# Side-chain changes at the interface of a minibinder and OsmC

The target is the osmotically inducible protein OsmC from Bacteroidota. Its site consists of neighbouring β-strands, their connecting loops and a flanking helix.

Target sequence, possibly a single domain: MSEFVKQSLGSLIQELKNDPEKAKVSFEATSVLEEGVRVNSSVRQFEFKFDEPDLLGGKDDAPNPVEYVLASLGACQAIVYRALASLKGIQLDSVTVKTRGDLDLQGFLGLDNTIRPGYERIVFETIIVSNESSDKLERLAEQVDAICPVLDIVSKPVKVEGKLTIQRANELVG

Starting minibinder, 66 residues: RRIRIFDSARELRRFFRENPQARRAALRSNGLDPDDPASLAEYLRRFREARGLSPADDADADEDDQ

This is the structural model for those sequences.
Amino acid sequence: MSEFVKQSLGSLIQELKNDPEKAKVSFEATSVLEEGVRVNSSVRQFEFKFDEPDLLGGKDDAPNPVEYVLASLGACQAIVYRALASLKGIQLDSVTVKTRGDLDLQGFLGLDNTIRPGYERIVFETIIVSNESSDKLERLAEQVDAICPVLDIVSKPVKVEGKLTIQRANELVG
Amino acid sequence: RRIRIFDSARELRRFFRENPQARRAALRSNGLDPDDPASLAEYLRRFREARGLSPADDADADEDDQ
């Protein structure tokens, strides 16, 4: 059991019970296209890269965006397992989440407009190593499924709004 | 629903062979050095003990290495 995780979350829970408006937070990311199809992204002080496999026009130097979605889903579930287990005193020796997404490239490549461009199906398996009872671990898994933010946004519609701003290069010459 | 929970040391040993990072995480969670060759055997001994299992109850043909 991670005592730091328990103490940190316990303190936050108490603070938010006293002032729920502090619970409204925003997260931001910036992604910048580099050479080829490589992308450098930044979130706060962190930087990481995206690419594509060779067959999709990349150099296979980093995972592609739809792979990061699967990795983010698994990571989010694992973190929520740790968080809830820490608050409840449940021992977890390891949590592994394996994800798979099935995608038909015809949608992405515009070859058939009846085919969605994103995953048609995502499945995951959670493998827990623990000496806690099966009943307790199954109830924990239900709680994780109920509050995992990434599971929520990939399985339910989320409003997405876009804005396009165009800056012509000749307007930047001083 | 794809939740997998282990009820035997045989299944767990096989899983750790196939998933080295999960093995390393479990060993560290129990204060065992993942780079010590004796750590897995000690972990599995503790696993059986915690569940009231004996080596004979979970004994396996030696189909699994390491």

All structures and binding outcomes here are computational estimates, and none has been measured.

In the starting model, the binder's N-terminal strand pairs with the backbone of target Thr126 and Ile128. Its first helix lies over target Ile127 and Val129, while its second and third helices meet around target Asp93. Mutations always refer to the binder, and each variant is built on and compared with the running best.

## The paired strand and the helices beside it

In the I3F and S29D variant, predicted recognition of the target is poorer than in the starting design. Binder Ile3 originally rests against target Ile128 and Ala141, and binder Ser29 hydrogen-bonds to the backbone of target Asp93. The variant cannot be placed reliably. The ring may be too bulky, or the new carboxylate may repel Asp93, but the effects cannot be separated.

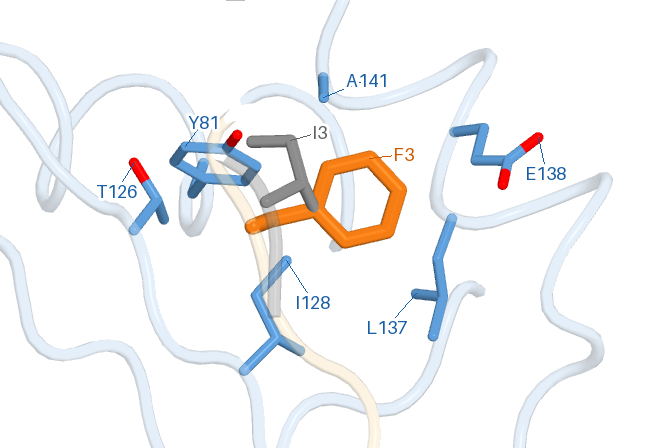
I3F near target Ile128, Leu137 and Ala141, with the old side chain gray, the new one orange and target residues blue. In every panel, a dashed line is a polar contact in that particular model; the text counts only contacts that most of the models share.

For I3Y alone, predicted binding goes down, again without a dependable binding mode. This isolates position 3 and suggests that the space between the target's strand and helix suits an aliphatic side chain better than a large, rigid ring.

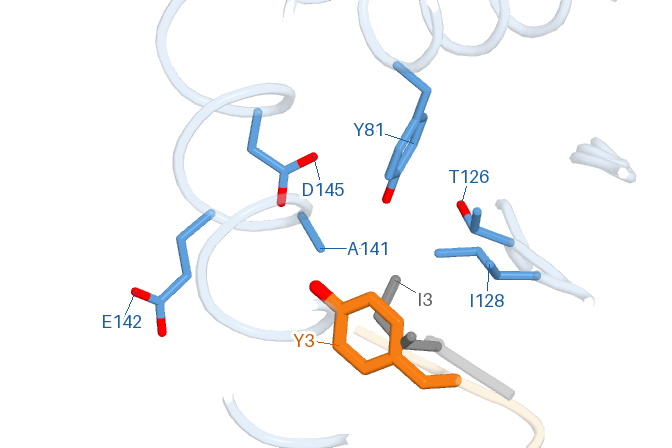
I3Y with target Tyr81, Ile128, Ala141 and Asp145.

Following R4E and A22M, the modelled complex is far less stable, and its geometry is uncertain. Binder Arg4 normally pairs with the target strand and lies against Ile127, while binder Ala22, in the second helix, just reaches target Ser94 and Thr96. Charge reversal near target Glu125 and crowding by methionine are both plausible causes.

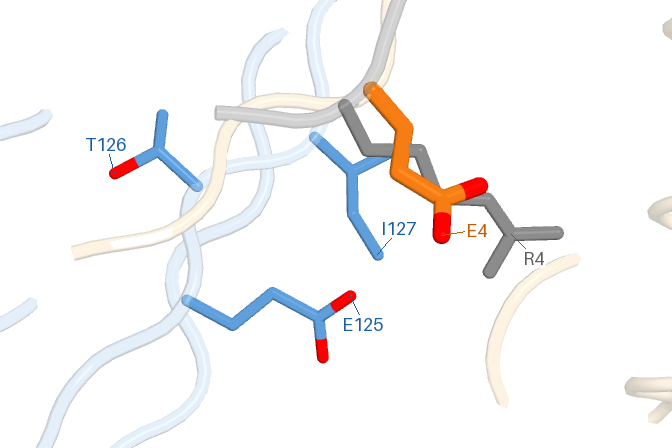
R4E beside target Glu125, Thr126 and Ile127.

## The helices over target Ile127, Val129 and Asp93

Should F15L and A26F be adopted, the target is expected to be held far more weakly. Binder Phe15 covers target Ile127 and Val129, and binder Ala26 sits against target Asp93. No reliable arrangement emerges for the variant. Leucine may cover the hydrophobic patch less fully, or phenylalanine may overfill a space suited to a methyl group.

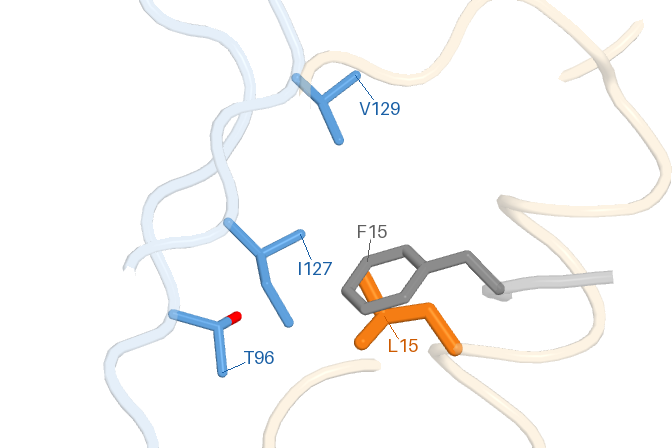
F15L over target Thr96, Ile127 and Val129.

With F15W and N30R, the binder is predicted to hold the target more firmly, and both mutations are carried forward. Binder Trp15 keeps target Ile127 and exchanges Val129 for Thr96 and Lys98. At binder position 30, a hydrogen bond to target Asp93 becomes a salt bridge with added packing. Either the broader ring or the charge pair could outweigh the losses elsewhere: binder Arg1 leaves target Ala141, and binder Ser29 loses its hydrogen bond to the Asp93 backbone.

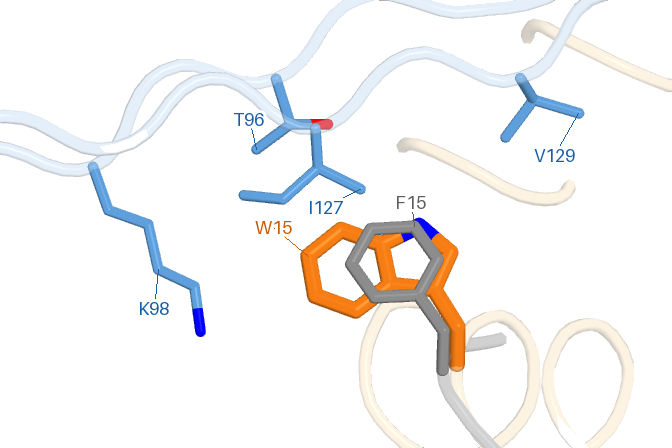
F15W among target Thr96, Lys98, Ile127 and Val129.

## The N-terminal residues and outlying helix contacts

In the R2Q and R51L variant, computed recognition is about equal to that of the running best, so neither mutation is kept. Binder Gln2 retains arginine's contact with target Phe124 and its backbone hydrogen bond to Thr126, a bond that needs no particular side chain. In the third helix, binder Leu51 trades a hydrogen bond to the target Ser130 backbone for packing against Asn131.

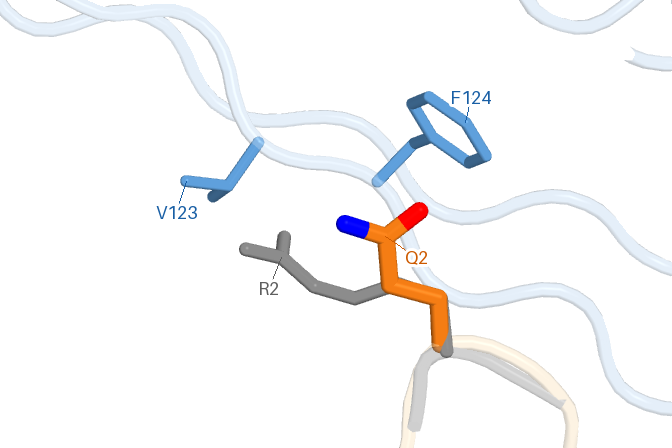
R2Q next to target Val123 and Phe124.

For R4H and F16L, predicted binding stays roughly where it is, and the running best stands. Binder His4 preserves the backbone pairing with target Thr126 and Ile128 and still leans on Ile127. Binder Leu16 only grazes target Val129, where phenylalanine makes full contact, so this part of the first helix appears to tolerate some loosening.

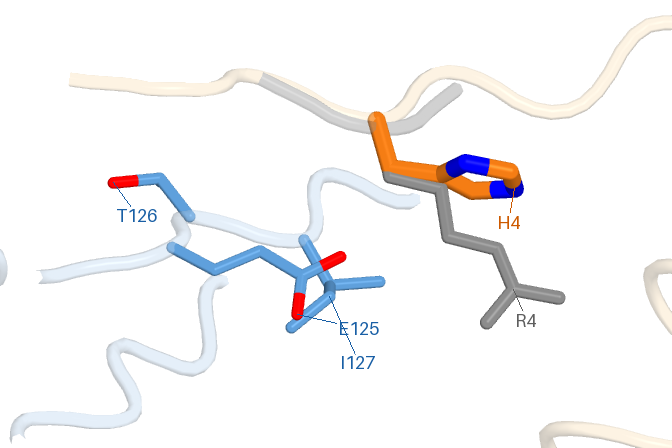
R4H along target Glu125, Thr126 and Ile127.

Following R1I and F16W, the complex is predicted to be much less stable. Binder Arg1 gives up a salt bridge to target Glu138, and isoleucine merely brushes target Phe124. Binder Trp16 loses most of the Val129 contact. Elsewhere, binder Arg2 leaves Phe124 and binder Trp15 leaves target Lys98, which gains a hydrogen bond with binder Asn19. Since a loose Val129 contact is tolerated with Leu16, the lost charge or the bulk of tryptophan seems a likelier cause.

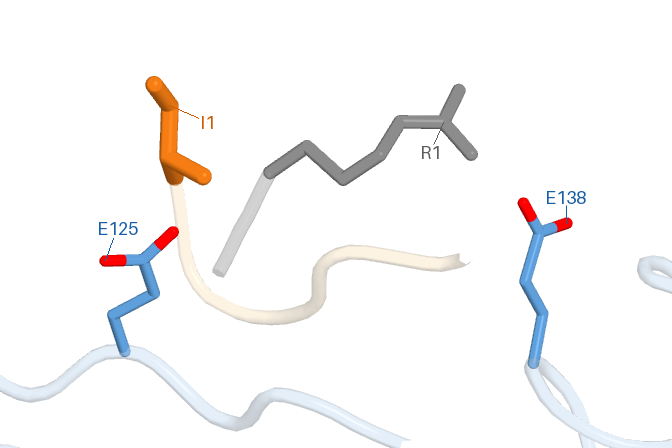
R1I with target Glu125 and Glu138.

Should R2A and I3K be adopted, the modelled hold on the target becomes far weaker. Binder Ala2 keeps the backbone bond to target Thr126, and its packing shifts from Phe124 to Glu125. Binder Lys3 abandons isoleucine's contacts with target Ile128 and Leu137 and scarcely reaches Thr126 and Glu138. Placing a charge at this hydrophobic position is probably costly, although R2A may contribute.

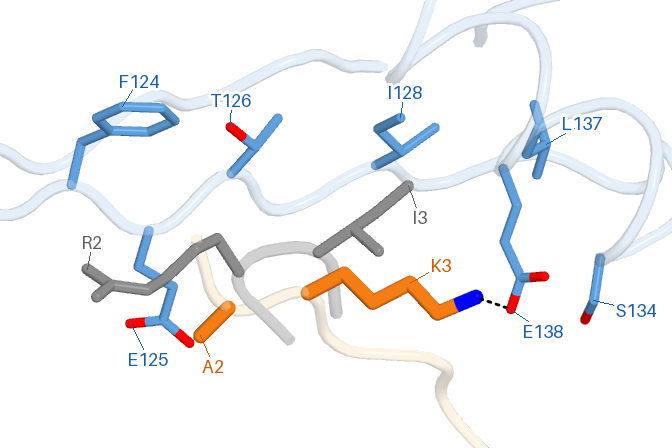
I3K and R2A near target Phe124, Glu125, Ile128, Leu137 and Glu138.

## The helical face along target Asp93 to Lys98

With A22L and A26M, the binder is predicted to hold the target far less firmly. In the running best, binder Ala22 lightly touches target Ser94 and Thr96, and binder Ala26 lies close enough to target Asp93 for both packing and a backbone hydrogen bond. The variant has no trustworthy placement, consistent with longer side chains pushing the second helix away.

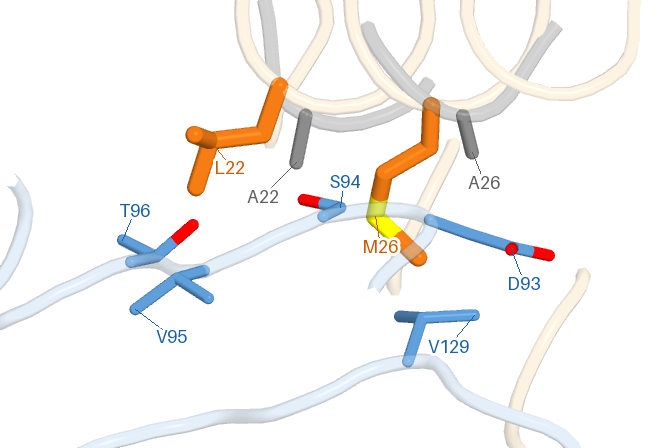
A26M and A22L laid onto the earlier design's pose, beside target Asp93, Ser94 and Thr96.

In the W15F and L44F variant, predicted recognition roughly matches the running best, which is retained. Binder Phe15 returns to target Ile127 and Val129, leaving Thr96 and Lys98, and binder position 44 makes no lasting contact with either side chain. Binder Asn19 gains a hydrogen bond to Lys98, and binder Arg51 gains packing with target Asn131. Tryptophan thus looks dispensable, which points toward N30R for the earlier gain without isolating it.

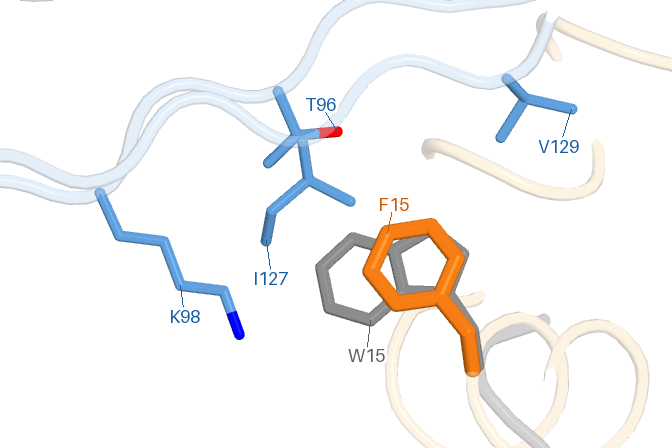
W15F over target Thr96, Lys98, Ile127 and Val129.

For N19S, predicted binding goes up, and the variant becomes the running best. Binder Asn19, in the loop after the first helix, makes only marginal contact with target Lys98, and serine has no persistent partner on the target. The gain belongs to this mutation, but the contacts do not explain it.

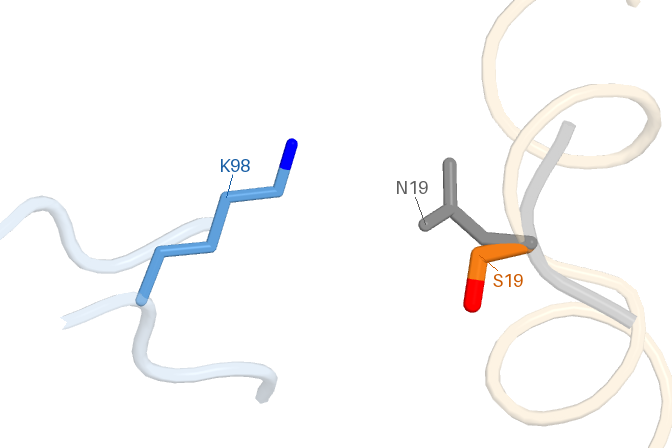
N19S near target Lys98.

Following A22I and R30N, the computed complex is far less stable and has no well-defined arrangement. Binder Asn30 cannot form arginine's salt bridge with target Asp93, and binder Ile22 brings a β-branched side chain, less favorable in a helix, toward target Ser94 and Thr96. The starting design is placed on the target despite having Asn30, so the enlargement of position 22 is suspect.

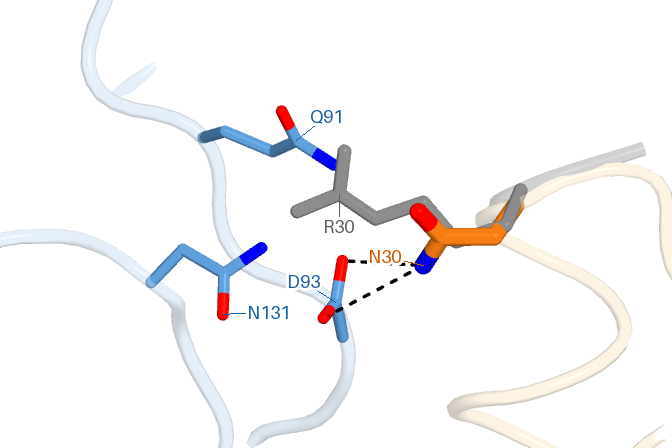
R30N with target Gln91, Asp93 and Asn131.

## Around target Val129 and the Asn131 loop

Should R30Y and F47T be adopted, the target is expected to be held more weakly. Binder Tyr30 still lies against target Asp93 but forms no salt bridge. Binder Thr47 meets target Asn131 more fully than phenylalanine does, and binder Arg51 also gains packing there. A reasonable inference is that these contacts do not replace the charge pair.

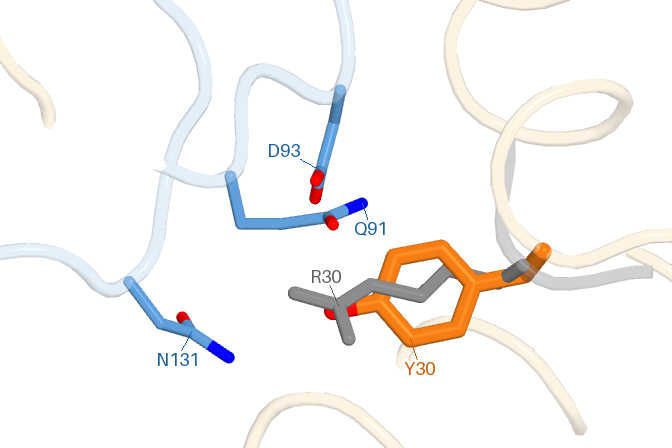
R30Y beside target Gln91, Asp93 and Asn131.

With L12M and A50S, the modelled binder holds the target about as firmly, and neither mutation is carried forward. Binder Met12 covers target Val129 as leucine does. Binder Ser50 turns a glancing contact with target Asn131 into a hydrogen bond, while binder Arg4 comes near the like charge of target Lys98. These effects may cancel, or each may be small.

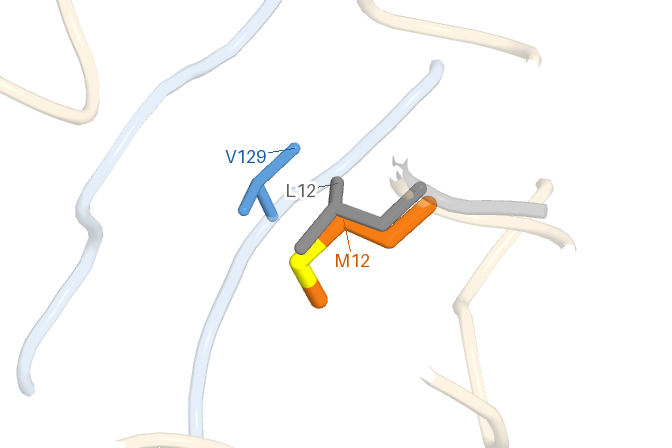
L12M against target Val129.

## The paired strand and its surroundings

In the R2E and R4A variant, predicted recognition is poorer than in the running best. Both binder positions keep their backbone hydrogen bonds, and Ala4 still touches target Ile127, but Glu2 loses arginine's packing with target Glu125. With the pairing intact, the likely cost is electrostatic, since two positive charges disappear and a negative one arrives beside an acidic surface.

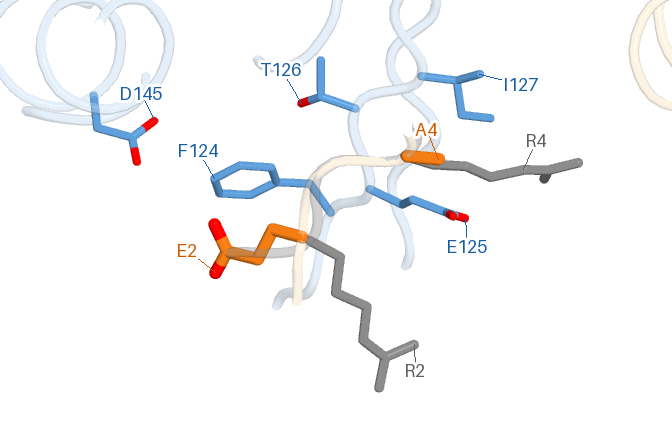
R4A and R2E near target Glu125, Thr126, Ile127 and Asp145.

For I3L and R51H, predicted binding goes up, and both mutations are kept. Binder Ile3 packs only against target Ile128 in the running best, whereas Leu3 also reaches Thr126, Glu138 and Ala141. Binder His51 replaces hydrogen bonds to target Asn131 and the Ser130 backbone with packing against Asn131. Leucine branches farther from the backbone and may fit better between strand and helix, although its share of the gain is not isolated.

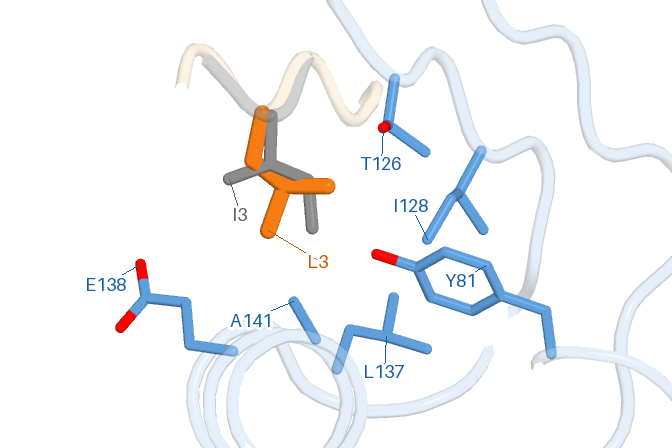
I3L among target Thr126, Ile128, Glu138 and Ala141.

## The whole interface

The overall best design carries I3L, F15W, N19S, N30R and R51H. Its interface is modelled with confidence, and its predicted binding is far better than that of the starting design.

Final sequence: RRLRIFDSARELRRWFRESPQARRAALRSRGLDPDDPASLAEYLRRFREAHGLSPADDADADEDDQ

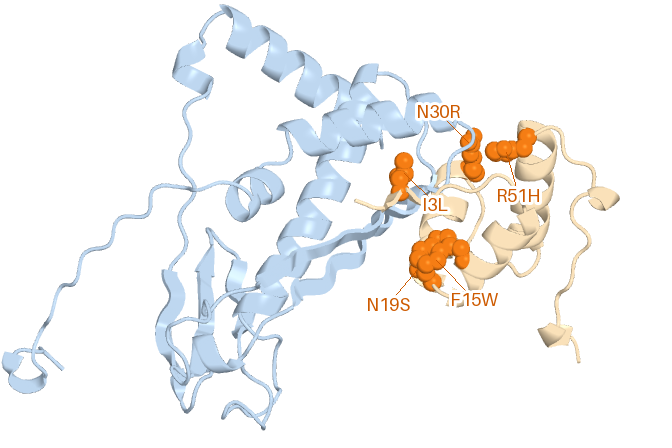
The final complex, with the target pale blue, the binder pale orange and side chains that differ from the start as orange spheres.

The predictions favor a binder strand whose positions 2 and 4 pair with the backbone of target Thr126 and Ile128, with an aliphatic residue such as leucine at position 3. Positive charge appears to suit this end, where binder Arg1 and Arg2 meet target Asp145 and Glu125, although Gln2 and His4 are tolerated. Hydrophobic binder residues at 6, 12, 15 and 16 cover target Ile127 and Val129, preferably with an aromatic ring at 15, and binder Ile5 reaches target Leu137. Around target Asp93, the favored binder has Arg30 for a salt bridge and Tyr43 for a hydrogen bond, with alanines at 22 and 26. Serine is preferred to asparagine at binder position 19, while 50 and 51 accept varied side chains.

The predictions disfavor rings or lysine at binder position 3, larger residues at 22 and 26, acidic residues at 2 and 4, and loss of arginine at 1 or 30. Apart from tyrosine at position 3, these cautions are inferred from paired mutations.